# Editing a nanobody against the sulfurtransferase TusB

A tyrosine on a helix of the archaeal sulfurtransferase TusB marks the site examined here, offering a ring for packing and a hydroxyl for hydrogen bonding. The binder is a 118-residue nanobody. All structures and binding effects are computed estimates that still need testing by experiment.

Target sequence: MPKSAFIILKSPQELDPTHTMKRFADSKDASAILLEDGVYQALVDGPSRKLKESAHEVLVSKEDLEARGFGPSDLKAGSAVEYADIVDCIMERTERTITV

Starting nanobody: QVQLVESGGGLVRPGGSLRLSCAASGSNFSDLSFGWYRQAPGKQRELVARILGGDFTFYADSVKGRFTISRDNAKNAVYLQMNSLKPEDTAVYYCNAVDELKGYKKYWGQGTQVTVSS

Predicted complex (target, then binder):
Amino acid sequence: MPKSAFIILKSPQELDPTHTMKRFADSKDASAILLEDGVYQALVDGPSRKLKESAHEVLVSKEDLEARGFGPSDLKAGSAVEYADIVDCIMERTERTITV
Amino acid sequence: QVQLVESGGGLVRPGGSLRLSCAASGSNFSDLSFGWYRQAPGKQRELVARILGGDFTFYADSVKGRFTISRDNAKNAVYLQMNSLKPEDTAVYYCNAVDELKGYKKYWGQGTQVTVSS
């Protein structure tokens, strides 16, 4: 399967993104990118565990995380990254981008 | 303009319980998310718990299972129920609000002291 970046914009209350991720990529080929309310996916145990099982990397917008009152040490999955790291994932490390 | 006033701090023995309250005024309460943060002497302020609209909640690992954040939209109040208190929970506790509709503007209370000691 092609290496795929999944842009996740919705909170765990709105969406479980791992169903779509598993349909289009094996975990070794999936990068999760959490933006806006999508950052909440990496802040709770259940959703965080599902993301770790469904993607080999989880990139969390540091800006969106901090805007919402959290910091990098609050993450239960993934790493807080700058916009440039997200662009690198989309443009250099993956072959397609899917908004979930 | 959001104003936050914490209350309910005090001295409690290890294993005890305490309930903090945060009264919010000056904005539409239901549009805010709220959190409790704490700062011990010589340490950086850290997240304890956060609550969105409704009952969607987040907890620091150090307090999970012992602390419960809640909100009462009718009373414009946020609460932190602290059970099984330990000396390491000793800190000034701050209420925080974030207004997502106003560019994630943040508001802080003045803090309430919690001391857990024999």
């Amino acid at each position: 399967m092609p290496k795929s970046a999944f842009i996740i914009l919705k909170s765990p209350q709105e969406l479980d993104p791992t169903h779509t991720m598993k349909r289009f990529a094996d975990s070794k080929d999936a990068s999760a990118i959490l933006l806006e309310d999508g950052v909440y996916q990496a802040l709770v145990d259940g959703p965080s565990r599902k993301l770790k099982e469904s993607a080999h990397e989880v990139l969390v917008s540091k800006e969106d995380l901090e805007a919402r009152g959290f910091g990098p040490s609050d993450l239960k999955a993934g790493s807080a990254v700058e916009y440039a790291d997200i662009v690198d994932c989309i443009m250099e490390r993956t072959e397609r981008t899917i908004t979930v | 303009q959001v104003q936050l006033v914490e209350s309910g701090g005090g001295l409690v023995r290890p294993g005890g319980s305490l309930r903090l309250s945060c009264a919010a005024s000056g904005s539409n309460f239901s549009d805010l998310s709220f959190g409790w943060y704490r700062q011990a002497p010589g340490k950086q302020r850290e997240l304890v718990a956060r609550i969105l609209g409704g009952d969607f909640t987040f907890y620091a690992d150090s307090v999970k299972g012992r602390f419960t954040i809640s909100r009462d939209n009718a009373k414009n109040a946020v609460y932190l129920q602290m059970n099984s208190l330990k000396p390491e929970d000793t800190a000034v506790y701050y209420c925080n609000a974030v207004d997502e509709l106003k560019g994630y503007k943040k508001y802080w209370g003045q803090g309430t002291q919690v001391t857990v000691s024999s």

Residues are numbered sequentially along each chain, not by an antibody scheme. At the start, target Y40 meets binder L52 and F58 from the CDR2 loop and E100 from CDR3. The site also includes the target's nonpolar L43, V44 and F70 and its charged D37, E66 and R68. Each design edits the current lead, initially the starting nanobody.

## L52→W + E100→D + Y104→V

Binding is evaluated for L52→W + E100→D + Y104→V, which is predicted to hurt it greatly. In the current lead, binder L52 packs against target Y40, binder E100 hydrogen bonds to the same tyrosine, and binder Y104 in CDR3 rests on target A67 and R68. The variant has no reliable pose, and the loss cannot be assigned to one edit.

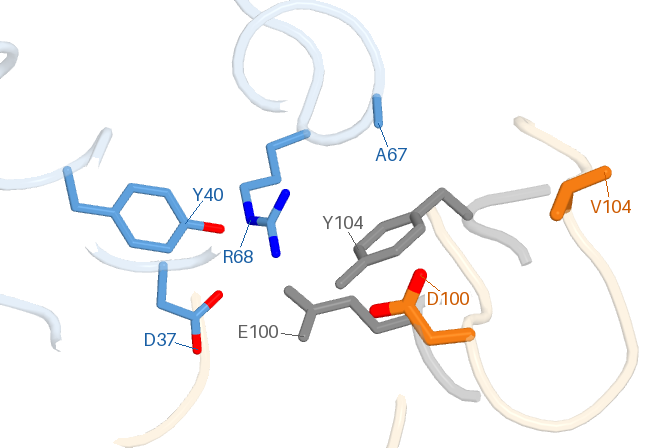
Y104→V and E100→D are overlaid on the earlier pose, with old side chains gray, new ones orange, and target D37, Y40, A67 and R68 blue. Here and below, any dashes link polar atoms that lie close in one sampled model; some don't hold up in repeat predictions, and the text doesn't count them.

## F58→Y + V98→L + K106→E

Judged against the current lead, the F58→Y + V98→L + K106→E variant has a far looser predicted hold. The edits add a hydroxyl at a largely nonpolar contact, enlarge a CDR3 residue that grazes target A67, and reverse the charge of a lysine that bonds to the backbone of target E66. No dependable structure emerges to separate these effects.

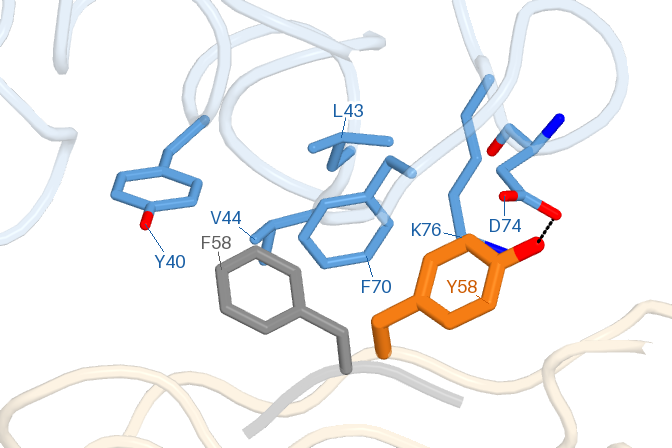
F58→Y is shown with target Y40, L43, V44, F70, D74 and K76.

## F58→I + Y104→I

With F58→I + Y104→I, the nanobody is expected to be a much looser binder than the current lead. Both edits trade an aromatic ring for a branched aliphatic group, and isoleucine cannot reproduce the hydrogen bond from binder Y104 to target R68. The variant cannot be placed with confidence, so its contacts are unknown.

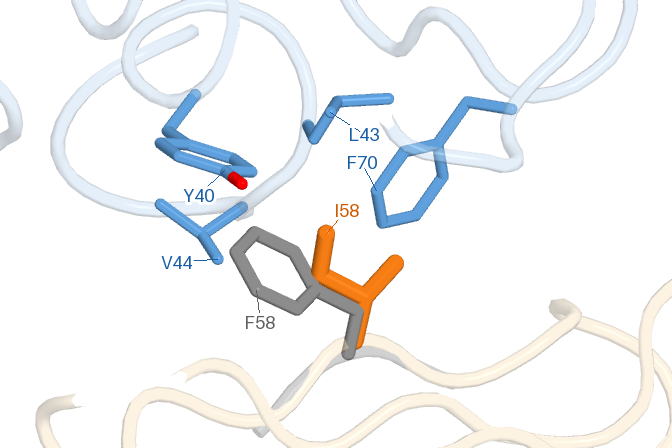
F58→I is overlaid on the earlier pose beside target Y40, L43, V44 and F70.

## D55→E + F56→L + E100→R

Due to D55→E + F56→L + E100→R, the modelled interaction is reinforced, and all three edits are carried forward. Binder E100 sits near the like charge of target D37, whereas R100 forms a salt bridge with it, although it also lies near target R68. In CDR2, L56 keeps the packing against target P12 and Q13, and E55 just reaches target Q13.

Elsewhere, the backbone of binder Y59 gains a hydrogen bond to target K76, while binder K106 stops packing against target A67. Turning repulsion into attraction at target D37 is a plausible source of the gain, but no design isolates it.

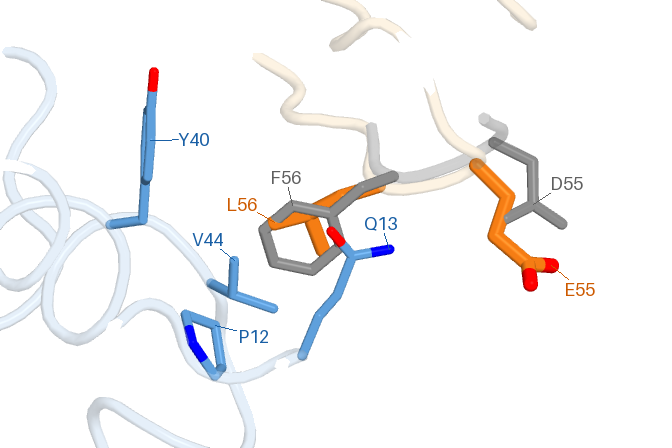
F56→L and D55→E are shown with target P12, Q13, Y40 and V44.

## F58→L + R100→Y + Y104→Q

The binding prediction for F58→L + R100→Y + Y104→Q is a large loss. The edits remove the charge that pairs with target D37, the ring against target Y40 and F70, and the ring against target A67 and R68. Without a credible pose, any of these could be responsible.

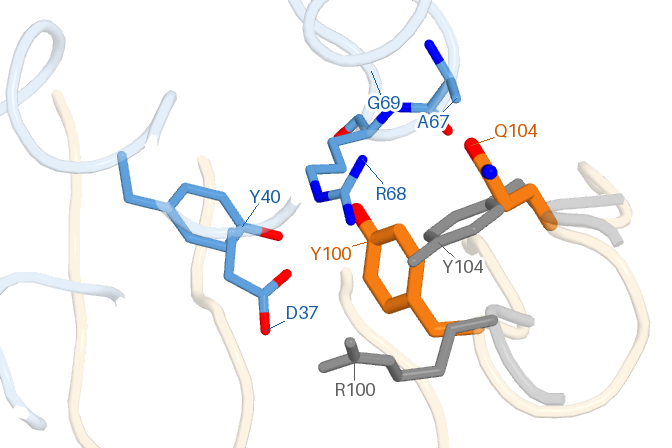
Y104→Q and R100→Y are overlaid on the earlier pose near target D37, Y40, A67, R68 and G69.

## L52→V + F58→L

On evaluation, L52→V + F58→L hurts computed binding severely. Binder V52 still meets target Y40. Binder L58 retains target L43, V44 and F70 but loses Y40, which binder L56 now touches. Shrinking both side chains together may leave the target tyrosine poorly covered despite that new contact.

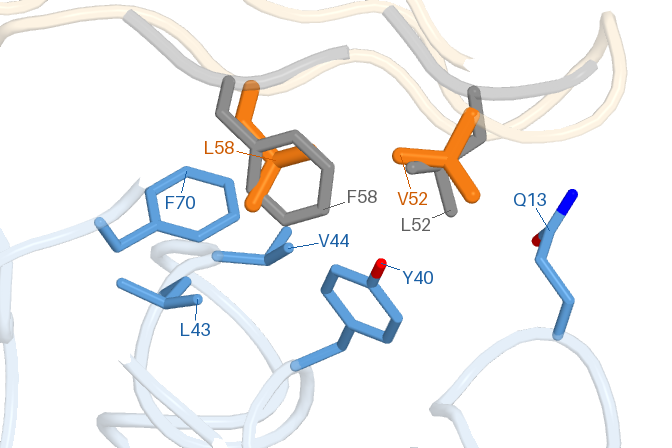
F58→L and L52→V are shown with target Q13, Y40, L43, V44 and F70.

## F58→N

Compared with the current lead, the F58→N variant's predicted hold is far looser. Binder F58 lies against target Y40, L43, V44 and F70, and the variant has no trustworthy pose. A small polar amide probably cannot replace the ring on this patch, where burial would cost it hydrogen bonds to water.

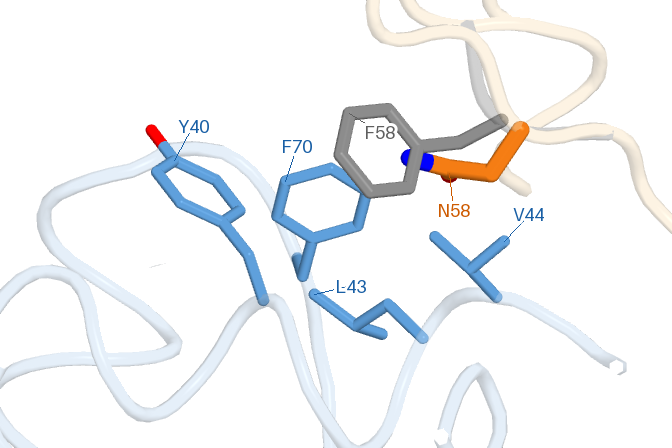
F58→N is overlaid on the earlier pose among target Y40, L43, V44 and F70.

## F58→Y

The next design carries F58→Y alone and is modelled as a looser binder than the current lead. Binder Y58 keeps target L43 and F70 but exchanges Y40 and V44 for D74 and K76, hydrogen bonding to the D74 backbone. Binder L52 also picks up target F70. The hydroxyl appears to draw the ring toward polar partners that do not repay the lost packing.

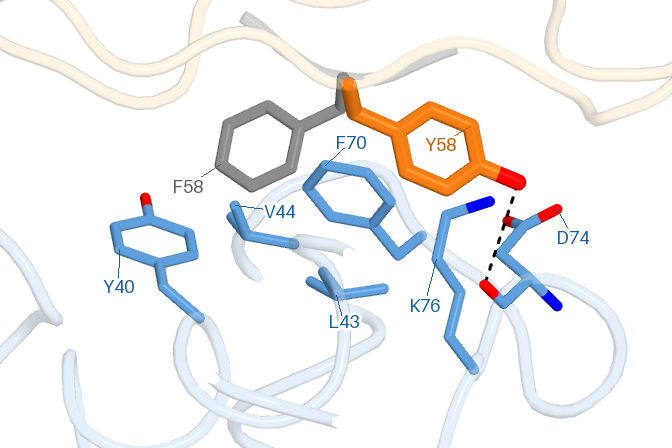
F58→Y appears beside target Y40, L43, V44, F70, D74 and K76.

## Y104→V

Due to Y104→V, the computed interaction is badly undermined. Binder Y104 packs against target A67 and R68 and hydrogen bonds to R68, whereas valine makes no lasting contact. The pose shifts, bringing binder Y37 and L47 against target G69, moving binder R50 from target F70 to Y40, and breaking contacts with target D74 and K76. This suggests that the long tyrosine side chain helps set the nanobody's orientation.

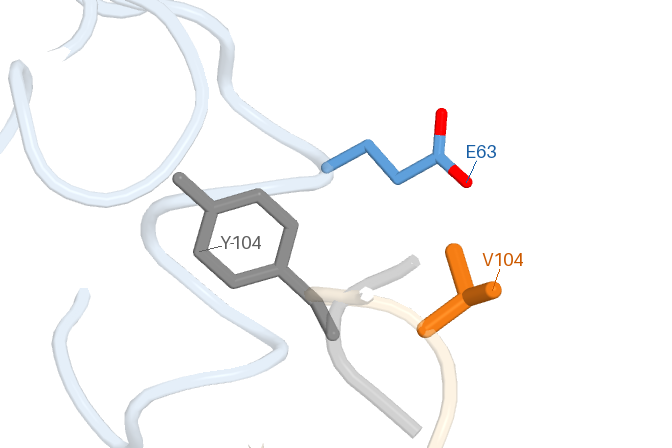
Y104→V is shown near target E63, with the old binder overlaid on the new pose.

## L52→F + L56→D

For L52→F + L56→D, the predicted result is a large loss of binding. One edit adds bulk beside target Y40, and the other puts a carboxylate where leucine packs against target P12 and Q13. Crowding and charge burial are both possible, but no reliable pose is available to distinguish them.

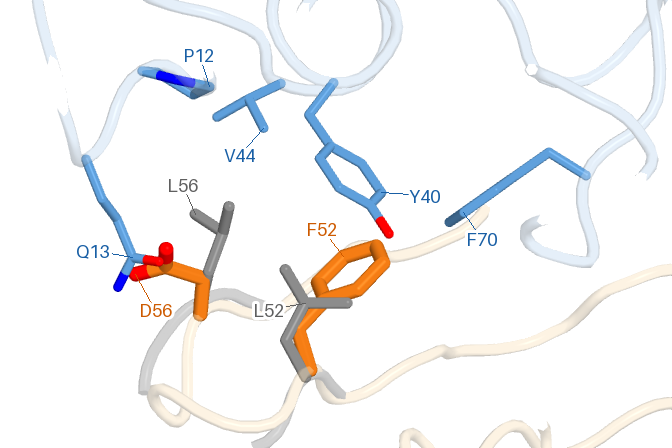
L52→F and L56→D are overlaid on the earlier pose with target P12, Q13, Y40, V44 and F70.

## F58→Y + K106→E

Binding is evaluated for F58→Y + K106→E, which is predicted to weaken it sharply. Glutamate cannot donate the hydrogen bond that binder K106 gives to the backbone of target E66. The drop exceeds that of F58→Y alone, suggesting an added cost from the charge reversal, though the variant's placement is uncertain.

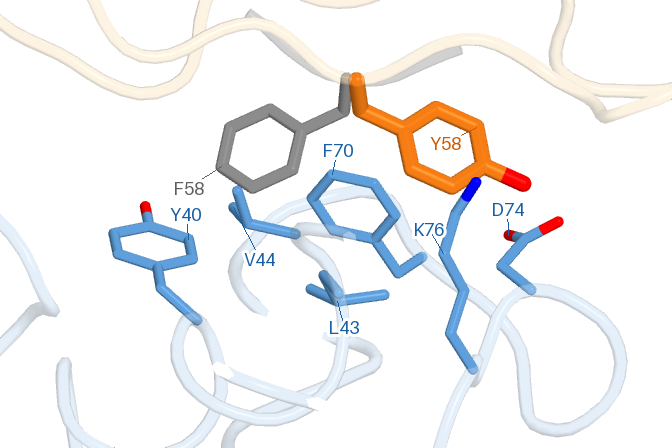
F58→Y is drawn among target Y40, L43, V44, F70, D74 and K76.

## F58→I + V98→I

Judged against the current lead, the F58→I + V98→I variant has a firmer predicted hold, and both edits are kept. Binder I58 gives up target V44 but retains L43, F70 and, unlike leucine or tyrosine at this position, Y40. Binder V98 only brushes target A67 and R68, while the larger I98 packs against R68.

Either edit may supply the gain. Since isoleucine is acceptable at binder position 58 here, the earlier loss with F58→I + Y104→I may owe more to the removal of Y104.

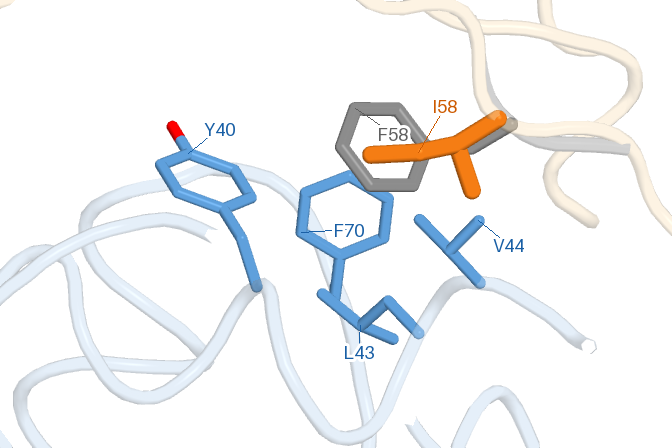
F58→I is shown with target Y40, L43, V44 and F70.

## E55→G + I58→Y + K106→E

With E55→G + I58→Y + K106→E, the nanobody is expected to bind far more loosely than the current lead. Binder G55, like E55, only skims target Q13. Binder Y58 again leaves target Y40 for D74 and K76, hydrogen bonding to D74, and binder E106 has no stable partner. In the framework, binder K64 gains packing with target D45 and binder L47 loses target D74. The contacts point more to binder positions 58 and 106 than to 55.

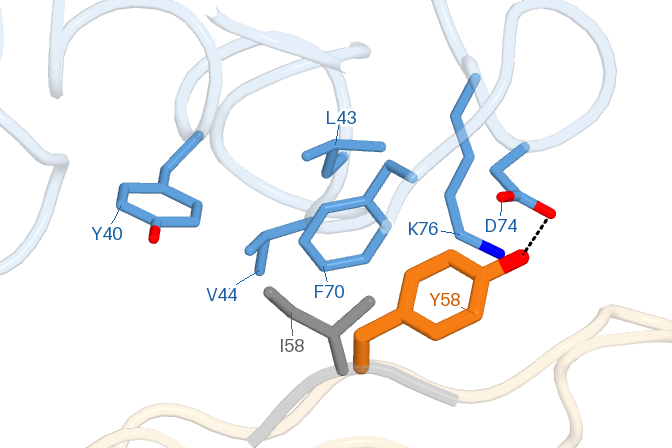
I58→Y is shown with target Y40, L43, V44, F70, D74 and K76.

## K106→E

Due to K106→E alone, the modelled interaction is undermined. The hydrogen bond to the backbone of target E66 disappears, and glutamate finds no replacement. A positive donor probably suits this backbone carbonyl and its acidic residue better. The current lead's hydrogen bond from the binder G54 backbone to target Q13 is also lost, for reasons the local contacts do not explain.

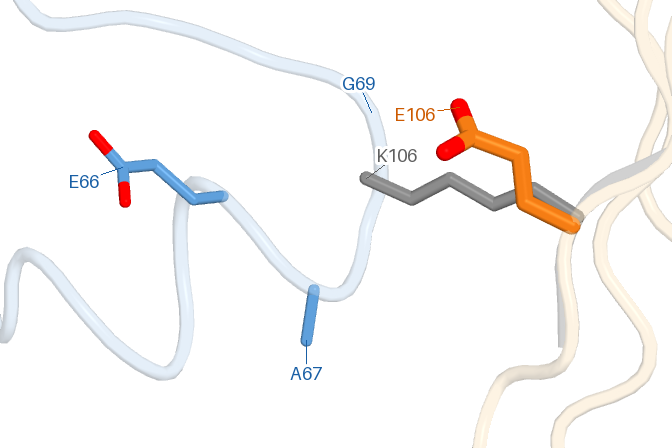
K106→E is shown with target E66, A67 and G69.

## L56→Y

The binding prediction for L56→Y is a loss. In the current lead, binder L56 reaches target P12, Q13, Y40 and V44, while tyrosine keeps only Q13 and V44. Backbone hydrogen bonds from binder G54 to target Q13 and binder Y59 to target K76 also go. The larger ring may prevent CDR2 from seating closely.

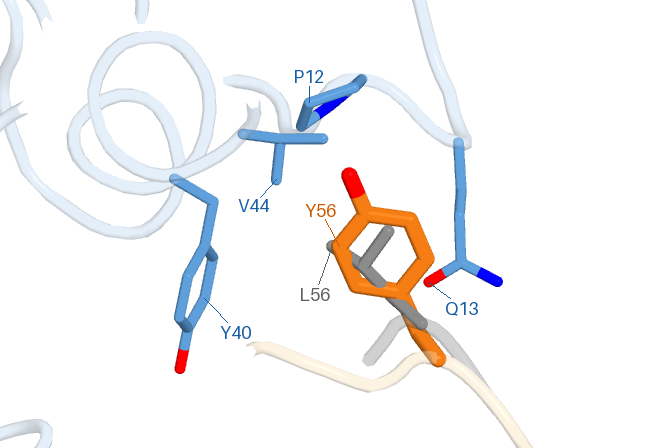
L56→Y is shown with target P12, Q13, Y40 and V44.

## L52→Y + L56→Q + Y104→W

On evaluation, L52→Y + L56→Q + Y104→W hurts computed binding greatly. The binder leucines against target Y40 become larger or more polar, and tryptophan changes the shape and hydrogen-bonding geometry beside target R68. No convincing pose results, so the cause remains unresolved.

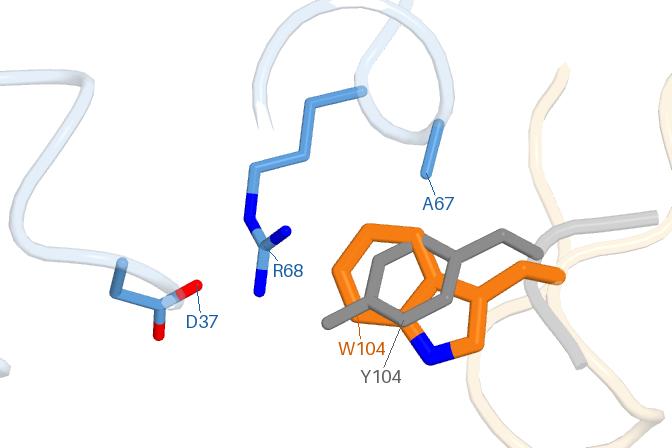
Y104→W is overlaid on the earlier pose near target D37, A67 and R68.

## G54→H + L56→N

Compared with the current lead, the G54→H + L56→N variant's predicted hold is much looser. The nanobody adopts a different pose in which neither new residue keeps a steady contact, forfeiting the glycine's backbone bond to target Q13 and the leucine's packing. The loop may need glycine's conformational freedom, leucine's nonpolar surface, or both.

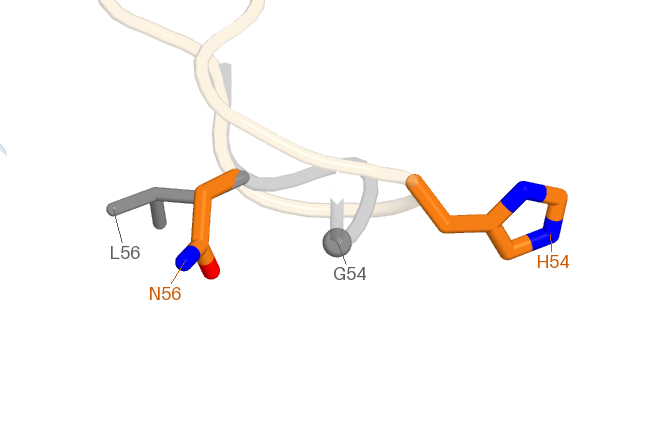
L56→N and G54→H are shown with the old binder overlaid on the new pose and no target residue near enough to draw.

## L52→T

The design carrying L52→T is modelled as a tighter binder than the current lead and replaces it. Threonine preserves the packing against target Y40, and binder K64 gains packing with its salt-bridge partner, target D45. A compact, partly polar residue may fit well beside the target tyrosine, but no new hydrogen bond appears and the contacts do not fully explain the gain.

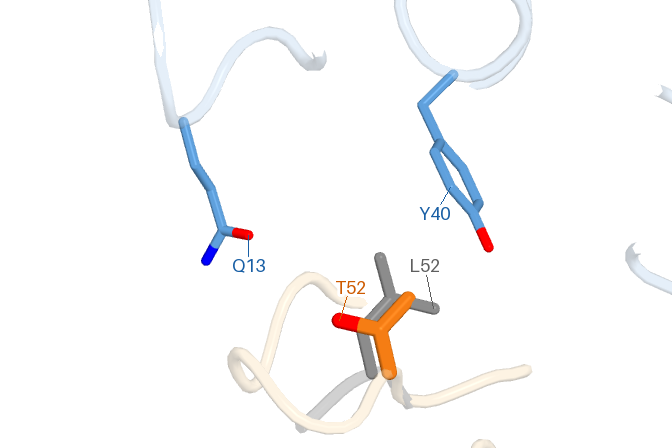
L52→T is shown with target Q13 and Y40.

## I58→Y

Due to I58→Y, the predicted interaction is severely undermined. Binder I58 packs against target Y40, L43 and F70, whereas the variant has no dependable pose. Earlier structures with tyrosine here suggest that it is again poorly matched to the patch around target Y40.

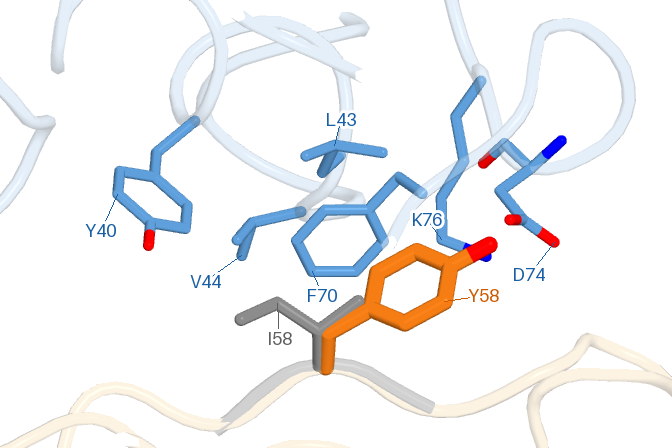
I58→Y is overlaid on the earlier pose with target Y40, L43, V44, F70, D74 and K76.

## The final design and what the target favors

The best design combines L52→T + D55→E + F56→L + F58→I + V98→I + E100→R. It is predicted to bind far better than the starting nanobody, and its interface is modelled with confidence.

Final sequence: QVQLVESGGGLVRPGGSLRLSCAASGSNFSDLSFGWYRQAPGKQRELVARITGGELTIYADSVKGRFTISRDNAKNAVYLQMNSLKPEDTAVYYCNAIDRLKGYKKYWGQGTQVTVSS

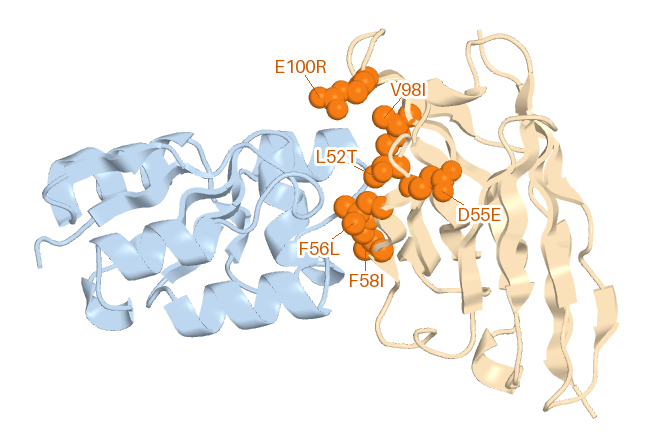
The whole final complex is shown with the target pale blue, the binder pale orange, and side chains that differ from the start as orange spheres.

The predictions favor compact CDR2 side chains gathered around target Y40: threonine at binder position 52, leucine at 56 and isoleucine at 58, with G54 bonding through its backbone to target Q13. In CDR3 they favor tyrosine at 104 against target A67 and R68, and lysine at 106 as a donor to the target E66 backbone. Arginine at 100 opposite target D37 and isoleucine at 98 against target R68 also belong to the preferred set, though each is supported only in combination with other edits. Binder Y37, L47, R50, D61 and K64 complete the interface, but no alternatives are tested there.

The edits most clearly disfavored, each tested alone, are tyrosine or asparagine at binder position 58, tyrosine at 56, valine at 104 and glutamate at 106. Aromatic residues at 52 and acidic or amide residues at 56 also accompany large predicted losses, always alongside other edits. At position 58 in particular, the predictions favor keeping the packing against target Y40 over gaining a hydrogen bond to target D74.